The target is a globin from Chitinophaga.

Target sequence: MAQKETRVITVVDQKITGLPRGTYALLELYCTDLDCDCRNVYINVINQAFDAPLATISYGWEELAFYKEWMGGDDEMLAEFKGPALTTFATQSQFAQRWLEILTDILNTDVAYVNRLQQHYQLVKTSIKDKQIKK

Starting nanobody, numbered sequentially along the chain: QVQLQESGGGLVQAGGSLRLSCAASGRTDVIYYMGWFRQAPGTEREFVAAINWNDGSTYYADSVKGRFTISIDKAKNTVYLQMNSLKPEDTAVYYCAAITRSPDHPPKRYWGQGTQVTVSS

Predicted structure:
Amino acid sequence: MAQKETRVITVVDQKITGLPRGTYALLELYCTDLDCDCRNVYINVINQAFDAPLATISYGWEELAFYKEWMGGDDEMLAEFKGPALTTFATQSQFAQRWLEILTDILNTDVAYVNRLQQHYQLVKTSIKDKQIKK
Amino acid sequence: QVQLQESGGGLVQAGGSLRLSCAASGRTDVIYYMGWFRQAPGTEREFVAAINWNDGSTYYADSVKGRFTISIDKAKNTVYLQMNSLKPEDTAVYYCAAITRSPDHPPKRYWGQGTQVTVSS
Repeated sequence: MAQKETRVITVVDQKITGLPRGTYALLELYCTDLDCDCRNVYINVINQAFDAPLATISYGWEELAFYKEWMGGDDEMLAEFKGPALTTFATQSQFAQRWLEILTDILNTDVAYVNRLQQHYQLVKTSIKDKQIKK
Repeated sequence: QVQLQESGGGLVQAGGSLRLSCAASGRTDVIYYMGWFRQAPGTEREFVAAINWNDGSTYYADSVKGRFTISIDKAKNTVYLQMNSLKPEDTAVYYCAAITRSPDHPPKRYWGQGTQVTVSS
């Protein structure tokens, strides 16, 4: 299910896009702690030709007010948590800023994709809860 | 996995001072932010102060600016909240919080057990 719902982007023209040609997958990472209500995802931009993600992007699908309650602080501090933003601790490729621009557009315009991120978050939490109950 | 232990709460007269401490243990290498929240009976938990673990940048709620100071001691994995000019409205349970992150893990929040601060008139 997760693999079939993974977003894939094919880049055909490097001169127009500024990105190497090829197929990129937008892999999702979620928190597995049942007691953490973070409502966040890391999106890793993966291309098989590269040994590491070309970008790691943090994104929260709730409004800024949610993250203000969750972490506190002012709007500048919260911008990194709400995102979309490149994570400061991950190694980012020279293409990461372009991928951030692309992902920002997708996250702002593709409601179905954002809904799927939320569904996958809930599926991860449900899977962990079921394992704790059965084990 | 991070464990947080607060200390330093108590009873103090208005105008007085207290210093709260929060010691972190476990996977402290992935701590990104630490901070303090407080909750009075019948209210929602509210942000008080936070500090960026790496660069030391600080953030304060408007209600405590100029009176409270957050600081860290990385050698002890401890965050402090110096509370001066305390008022009865500062009475609350104060909770330490930590935000962690790593290349493999989205941001995760941890709470301490809380420490009571009571400011009498």

All structures and changes in binding described here were predicted by computer, and none was measured in an experiment.

The first design, P103→M in the binder's CDR3, left computed binding about where it started. Proline and methionine both lay against target F89, so the longer side chain found no new partner. P103 was kept.

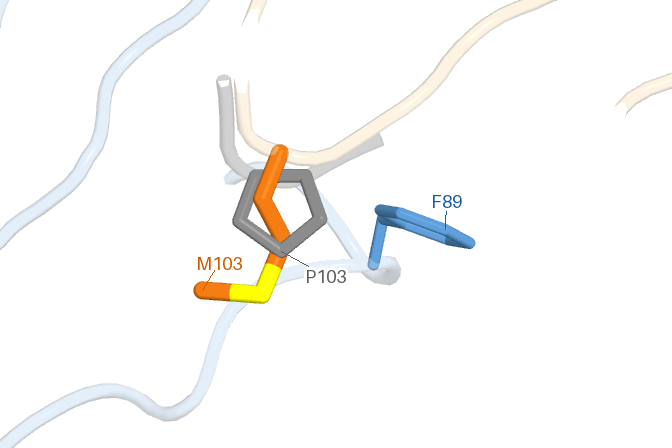
P103→M beside target F89, with the old side chain in gray, the new one in orange and target residues in blue. The close-ups each come from a single predicted structure, whose polar contacts are dashed; the description keeps to bonds found in a majority of the models.

Y33→F in CDR1 also ranked level with the starting design. Without its hydroxyl, the ring still touched target M71 and M77, though no longer F81. The methionine contacts may have been enough at this stage, and the tyrosine stayed.

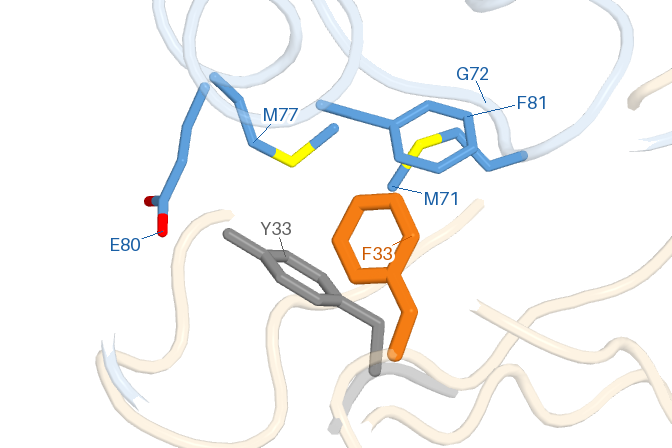
Y33→F among target M71, M77, E80 and F81.

With P107→F in CDR3, computed binding went up. Proline had rested on target Y42 and F81, whereas phenylalanine reached N40, W70 and F81. A larger ring probably filled this partly aromatic surface better. This became the best design so far.

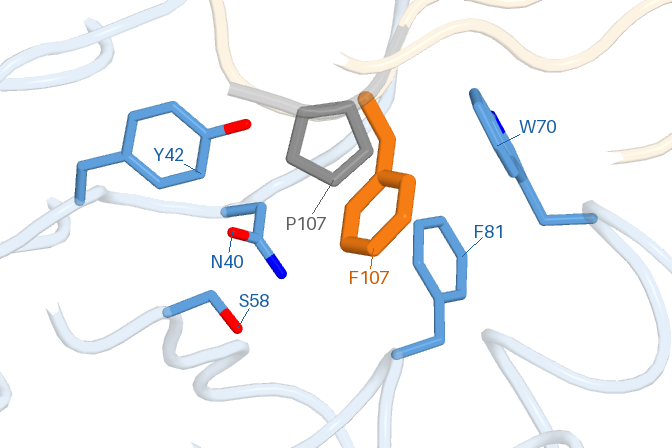
P107→F with target N40, Y42, W70 and F81.

Adding R109→L in CDR3 ranked lower. Leucine touched target W70 and M71, but its side chain could not replace arginine's hydrogen bond to the W70 backbone. That bond seemed worth more than extra nonpolar contact, and R109 was retained.

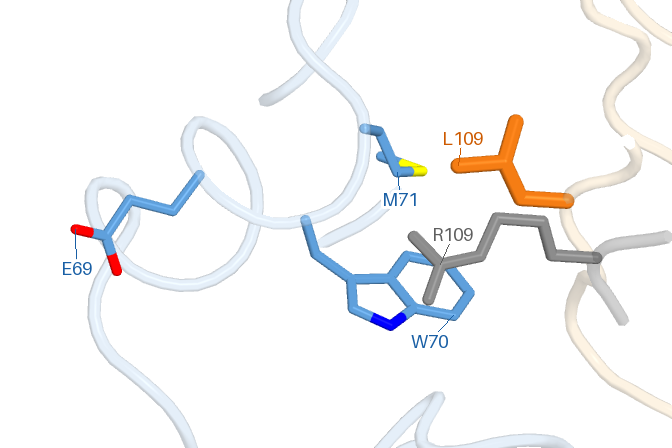
R109→L near target E69, W70 and M71.

P106→K, in the same loop, brought computed binding down. Proline had nestled against target C31, N40, V41 and Y42. The lysine variant could not be placed reliably on the target, so its contacts are unknown, although a flexible, charged chain may be a poor substitute for a compact ring.

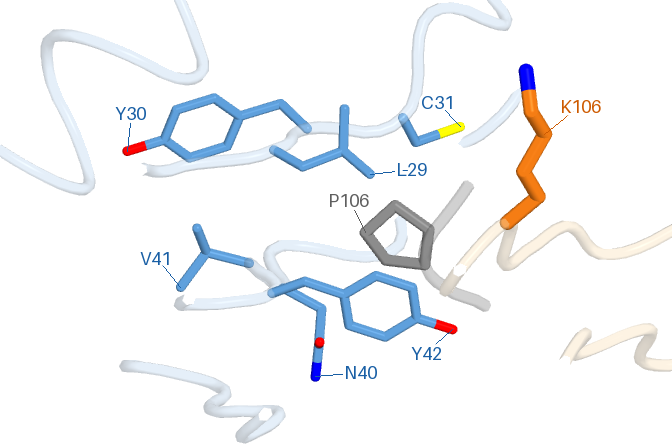
P106→K laid onto the earlier design's pose, near target C31, N40, V41 and Y42.

R101→Q in CDR3 made no appreciable difference to the ranking and was not adopted. Arginine had formed a salt bridge with target E80 and touched T87 and F89, while glutamine kept only F89. In this design the charge pair appeared dispensable.

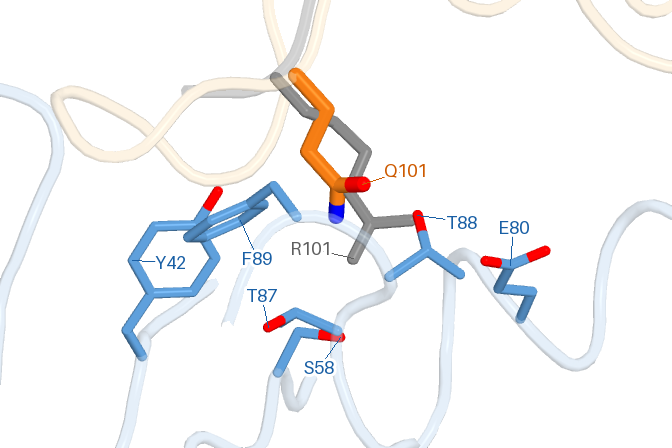
R101→Q with target E80, T87 and F89.

F107→W ranked alongside the best design so far. Tryptophan preserved the contacts with target N40 and F81, exchanged W70 for E80 and formed a hydrogen bond to target S58. The site apparently accepted either aromatic ring, and phenylalanine remained.

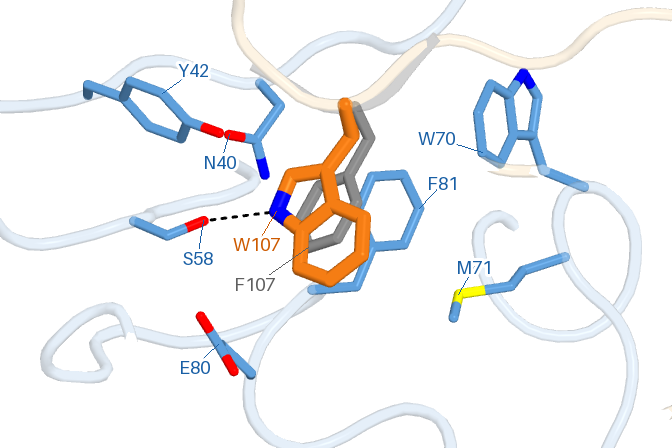
F107→W among target N40, S58, W70, E80 and F81.

A50→P/N52→R/S102→D sent computed binding up sharply. In CDR2, alanine had only grazed target M77, whereas proline fitted against M71, G72 and M77. Asparagine had lacked a steady partner, and arginine now formed a salt bridge with target E76. In CDR3, position 102 lost its backbone hydrogen bond to target Y42.

Elsewhere, binder Y33 gained a hydrogen bond to the target's M77 backbone, and binder Y59 gained one to target K68. Closer packing and complementary charge were plausible causes, but this design could not separate the mutations. All three were carried forward.

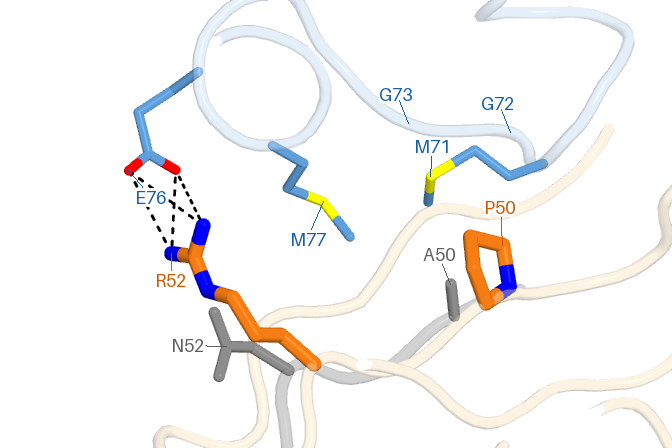
A50→P and N52→R with target M71, G72, E76 and M77.

T58→Q/P103→S/P106→Y ranked below this new best. Binder position 58 stayed at the fringe of target M77, and serine made only faint contact with target F89. Tyrosine met target Y30 and C31 but gave up proline's contacts with L29 and Y42. Binder Y32, Y33 and I99 all lost target F81, suggesting a disturbance beyond the mutated sites.

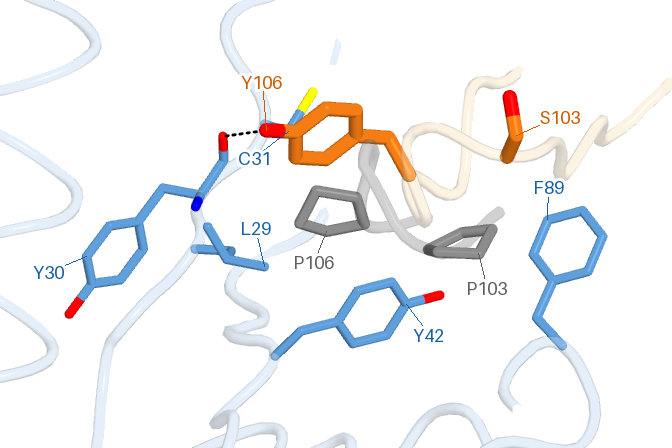
P106→Y and P103→S near target L29, Y30, C31, Y42 and F89.

The reversion D102→S raised computed binding and became the best design so far. Both residues merely brushed target Y42 and F89, so their own contacts did not explain the gain, though binder R101 added contact with target T88 and binder P106 with target C31. The earlier large gain therefore probably came from P50, R52 or both.

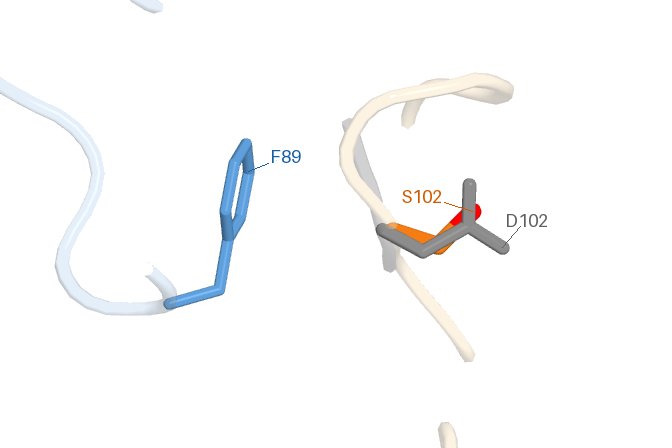
D102→S near target F89.

Under Y33→R/R52→Y/D104→T, computed binding fell steeply. Arginine at 33 hydrogen-bonded to the backbone of target M71 and G72 but lost the ring's contacts with M77 and F81. Tyrosine at 52 reached target M77 at the cost of the E76 salt bridge, while position 104 remained marginal. Either loss could have contributed.

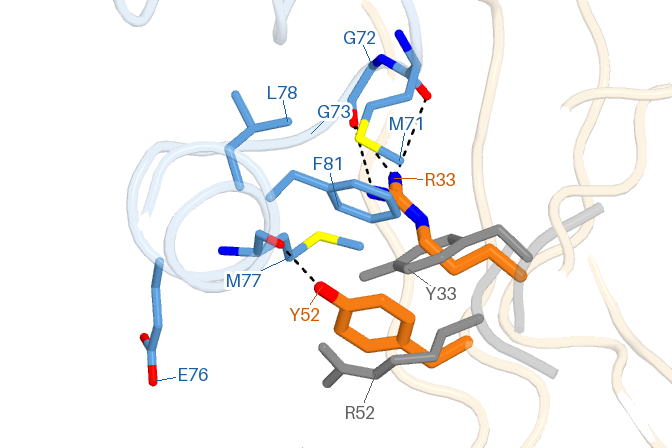
Y33→R and R52→Y with target M71, G72, E76, M77 and F81.

P50→E/T58→S/Y59→N, all in CDR2, ranked far lower. Glutamate hydrogen-bonded to the target's G73 backbone and kept M77, but no longer covered M71 and G72. Serine had no stable contact, and asparagine lost tyrosine's hold on target K68 and M77. Polar replacements probably suited this methionine-rich patch poorly, though the blame could not be divided.

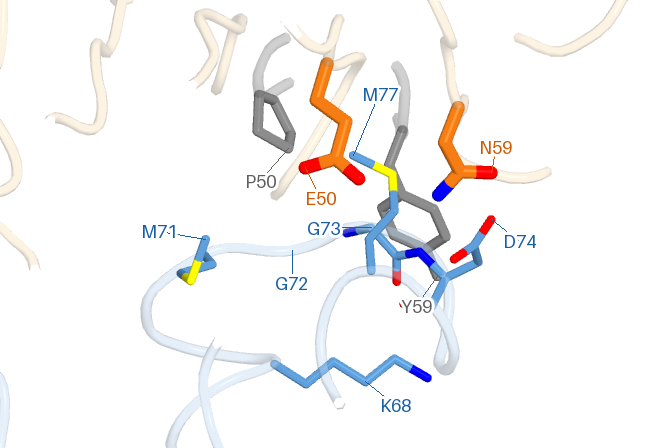
P50→E and Y59→N beside target K68, M71, G73, D74 and M77.

Computed binding also went far down with Y33→P/Y59→W/R101→K. Proline retained only target M71, and tryptophan, despite its size, only G73 and D74. Lysine hydrogen-bonded to target S58 in place of arginine's contacts with E80, T88 and F89. With all three loops losing contacts, no single mutation could be held responsible.

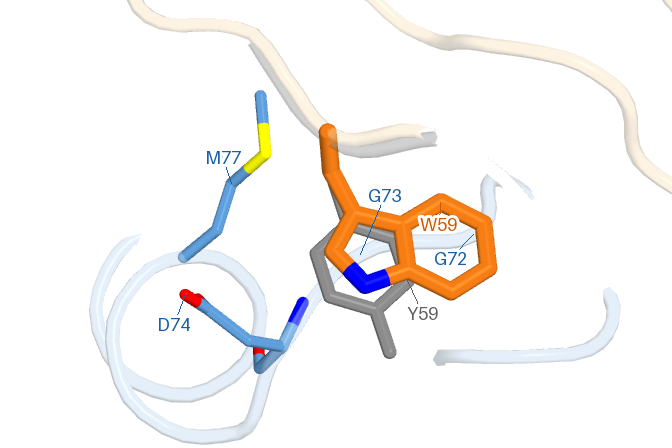
Y59→W near target G73, D74 and M77, with the old binder laid onto the new pose.

R101→Q, tried again on the best design so far, ranked lower. Glutamine touched target Y42, T87 and F89 but lacked the salt bridge to E80 and the hydrogen bond to T88. Arginine had not been bonded to T88 when the same mutation proved neutral, which may explain the difference. A mutation's effect can depend on the design that receives it.

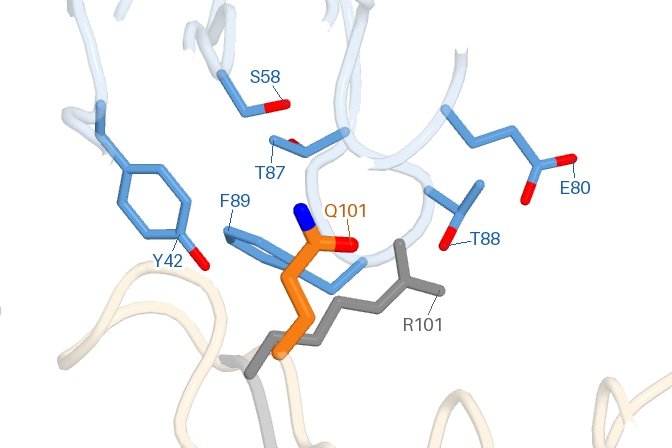
R101→Q among target Y42, E80, T87, T88 and F89.

Y32→A in CDR1 caused a large drop in computed binding. Tyrosine had hydrogen-bonded to target E80 and leaned on F81, and alanine held neither. Because this mutation came alone, it was good evidence that the tyrosine mattered, whether through its ring, its hydroxyl or both.

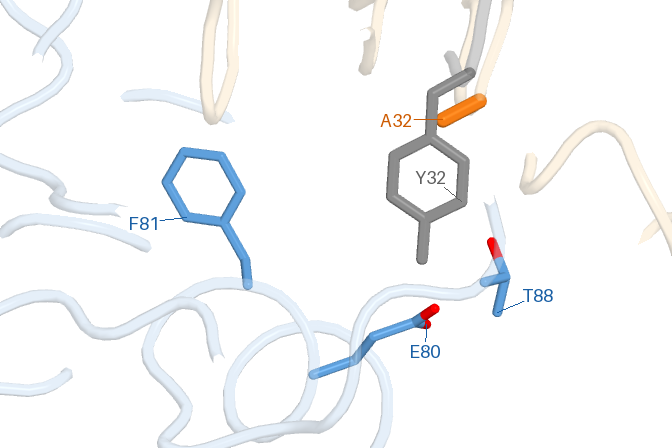
Y32→A with target E80, F81 and T88.

The design with Y59→Q ranked lower. Glutamine stayed against target G73 and D74 and hydrogen-bonded to D74, but lost K68 and M77. Tyrosine seemed to span this stretch in a way that glutamine, like asparagine and tryptophan before it, did not.

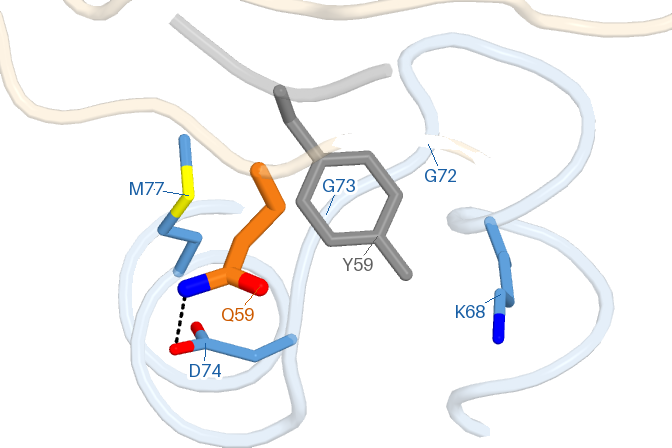
Y59→Q beside target K68, G73, D74 and M77.

S57→V/Y59→D/P106→D drove computed binding far down. Valine made closer contact with target M77, but aspartate at 59 lost K68 and M77 and put a negative charge beside target D74. Aspartate at 106 kept none of proline's contacts. Charge repulsion and lost packing may both have played a part.

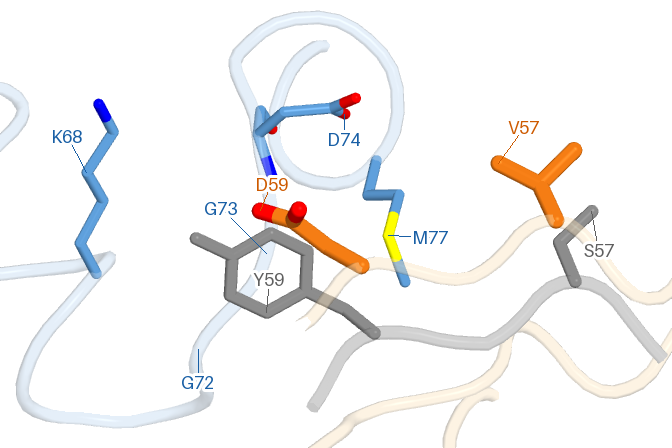
Y59→D and S57→V near target K68, G73, D74 and M77.

With P106→V, computed binding went down. Valine kept target Y30 and Y42 but traded L29 and C31 for N40 and V41, and neighbouring binder H105 lost its contact with target C31 and its bond to the T32 backbone. Since even a small nonpolar replacement fell short, proline's rigidity probably helped shape the loop.

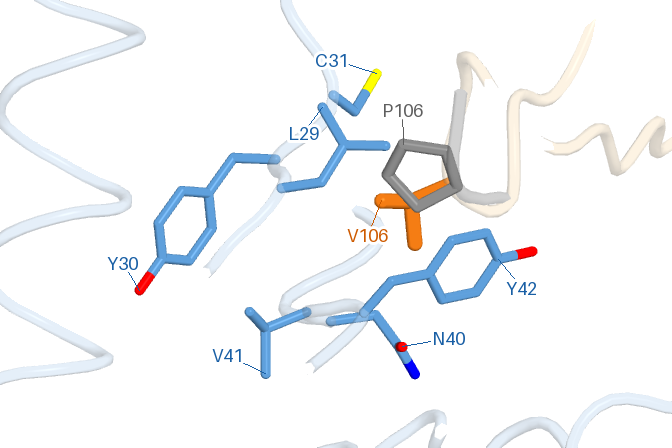
P106→V with target L29, Y30, C31, N40, V41 and Y42.

The best design overall carried A50→P/N52→R/P107→F. It ranked far above the starting nanobody, and its interface was predicted with confidence.

Final sequence: QVQLQESGGGLVQAGGSLRLSCAASGRTDVIYYMGWFRQAPGTEREFVAPIRWNDGSTYYADSVKGRFTISIDKAKNTVYLQMNSLKPEDTAVYYCAAITRSPDHPFKRYWGQGTQVTVSS

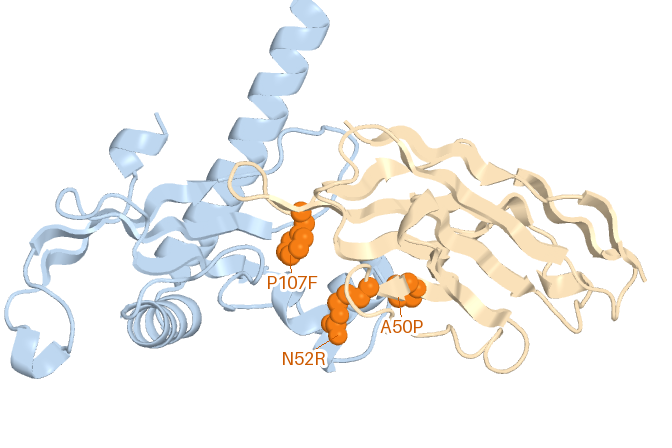
The whole final complex, with the target in pale blue, the binder in pale orange and the side chains that differ from the start as orange spheres.

The predictions favor a binder that covers the target's nonpolar W70, M71, M77 and F81. On the binder, this means an aromatic ring at 107 (phenylalanine or tryptophan), a ring at 33, and tyrosine at 32 to join target E80 and F81. Binder F37 and I99 also lie on this surface but were never varied. In CDR2, the predictions favor proline at 50 together with arginine at 52, which faces target E76, and tyrosine at 59 to span target K68 and M77. In CDR3, they favor arginine at 101 for target E80 and T88, serine over aspartate at 102, proline at 106, and arginine at 109 for the target's W70 backbone.

They disfavor trimming binder Y32 to alanine, replacing Y59 or P106, and exchanging the hydrogen bond of R109 for nonpolar contact. Acidic residues at binder positions 50 and 59 also look unpromising, although they were tried only alongside other mutations.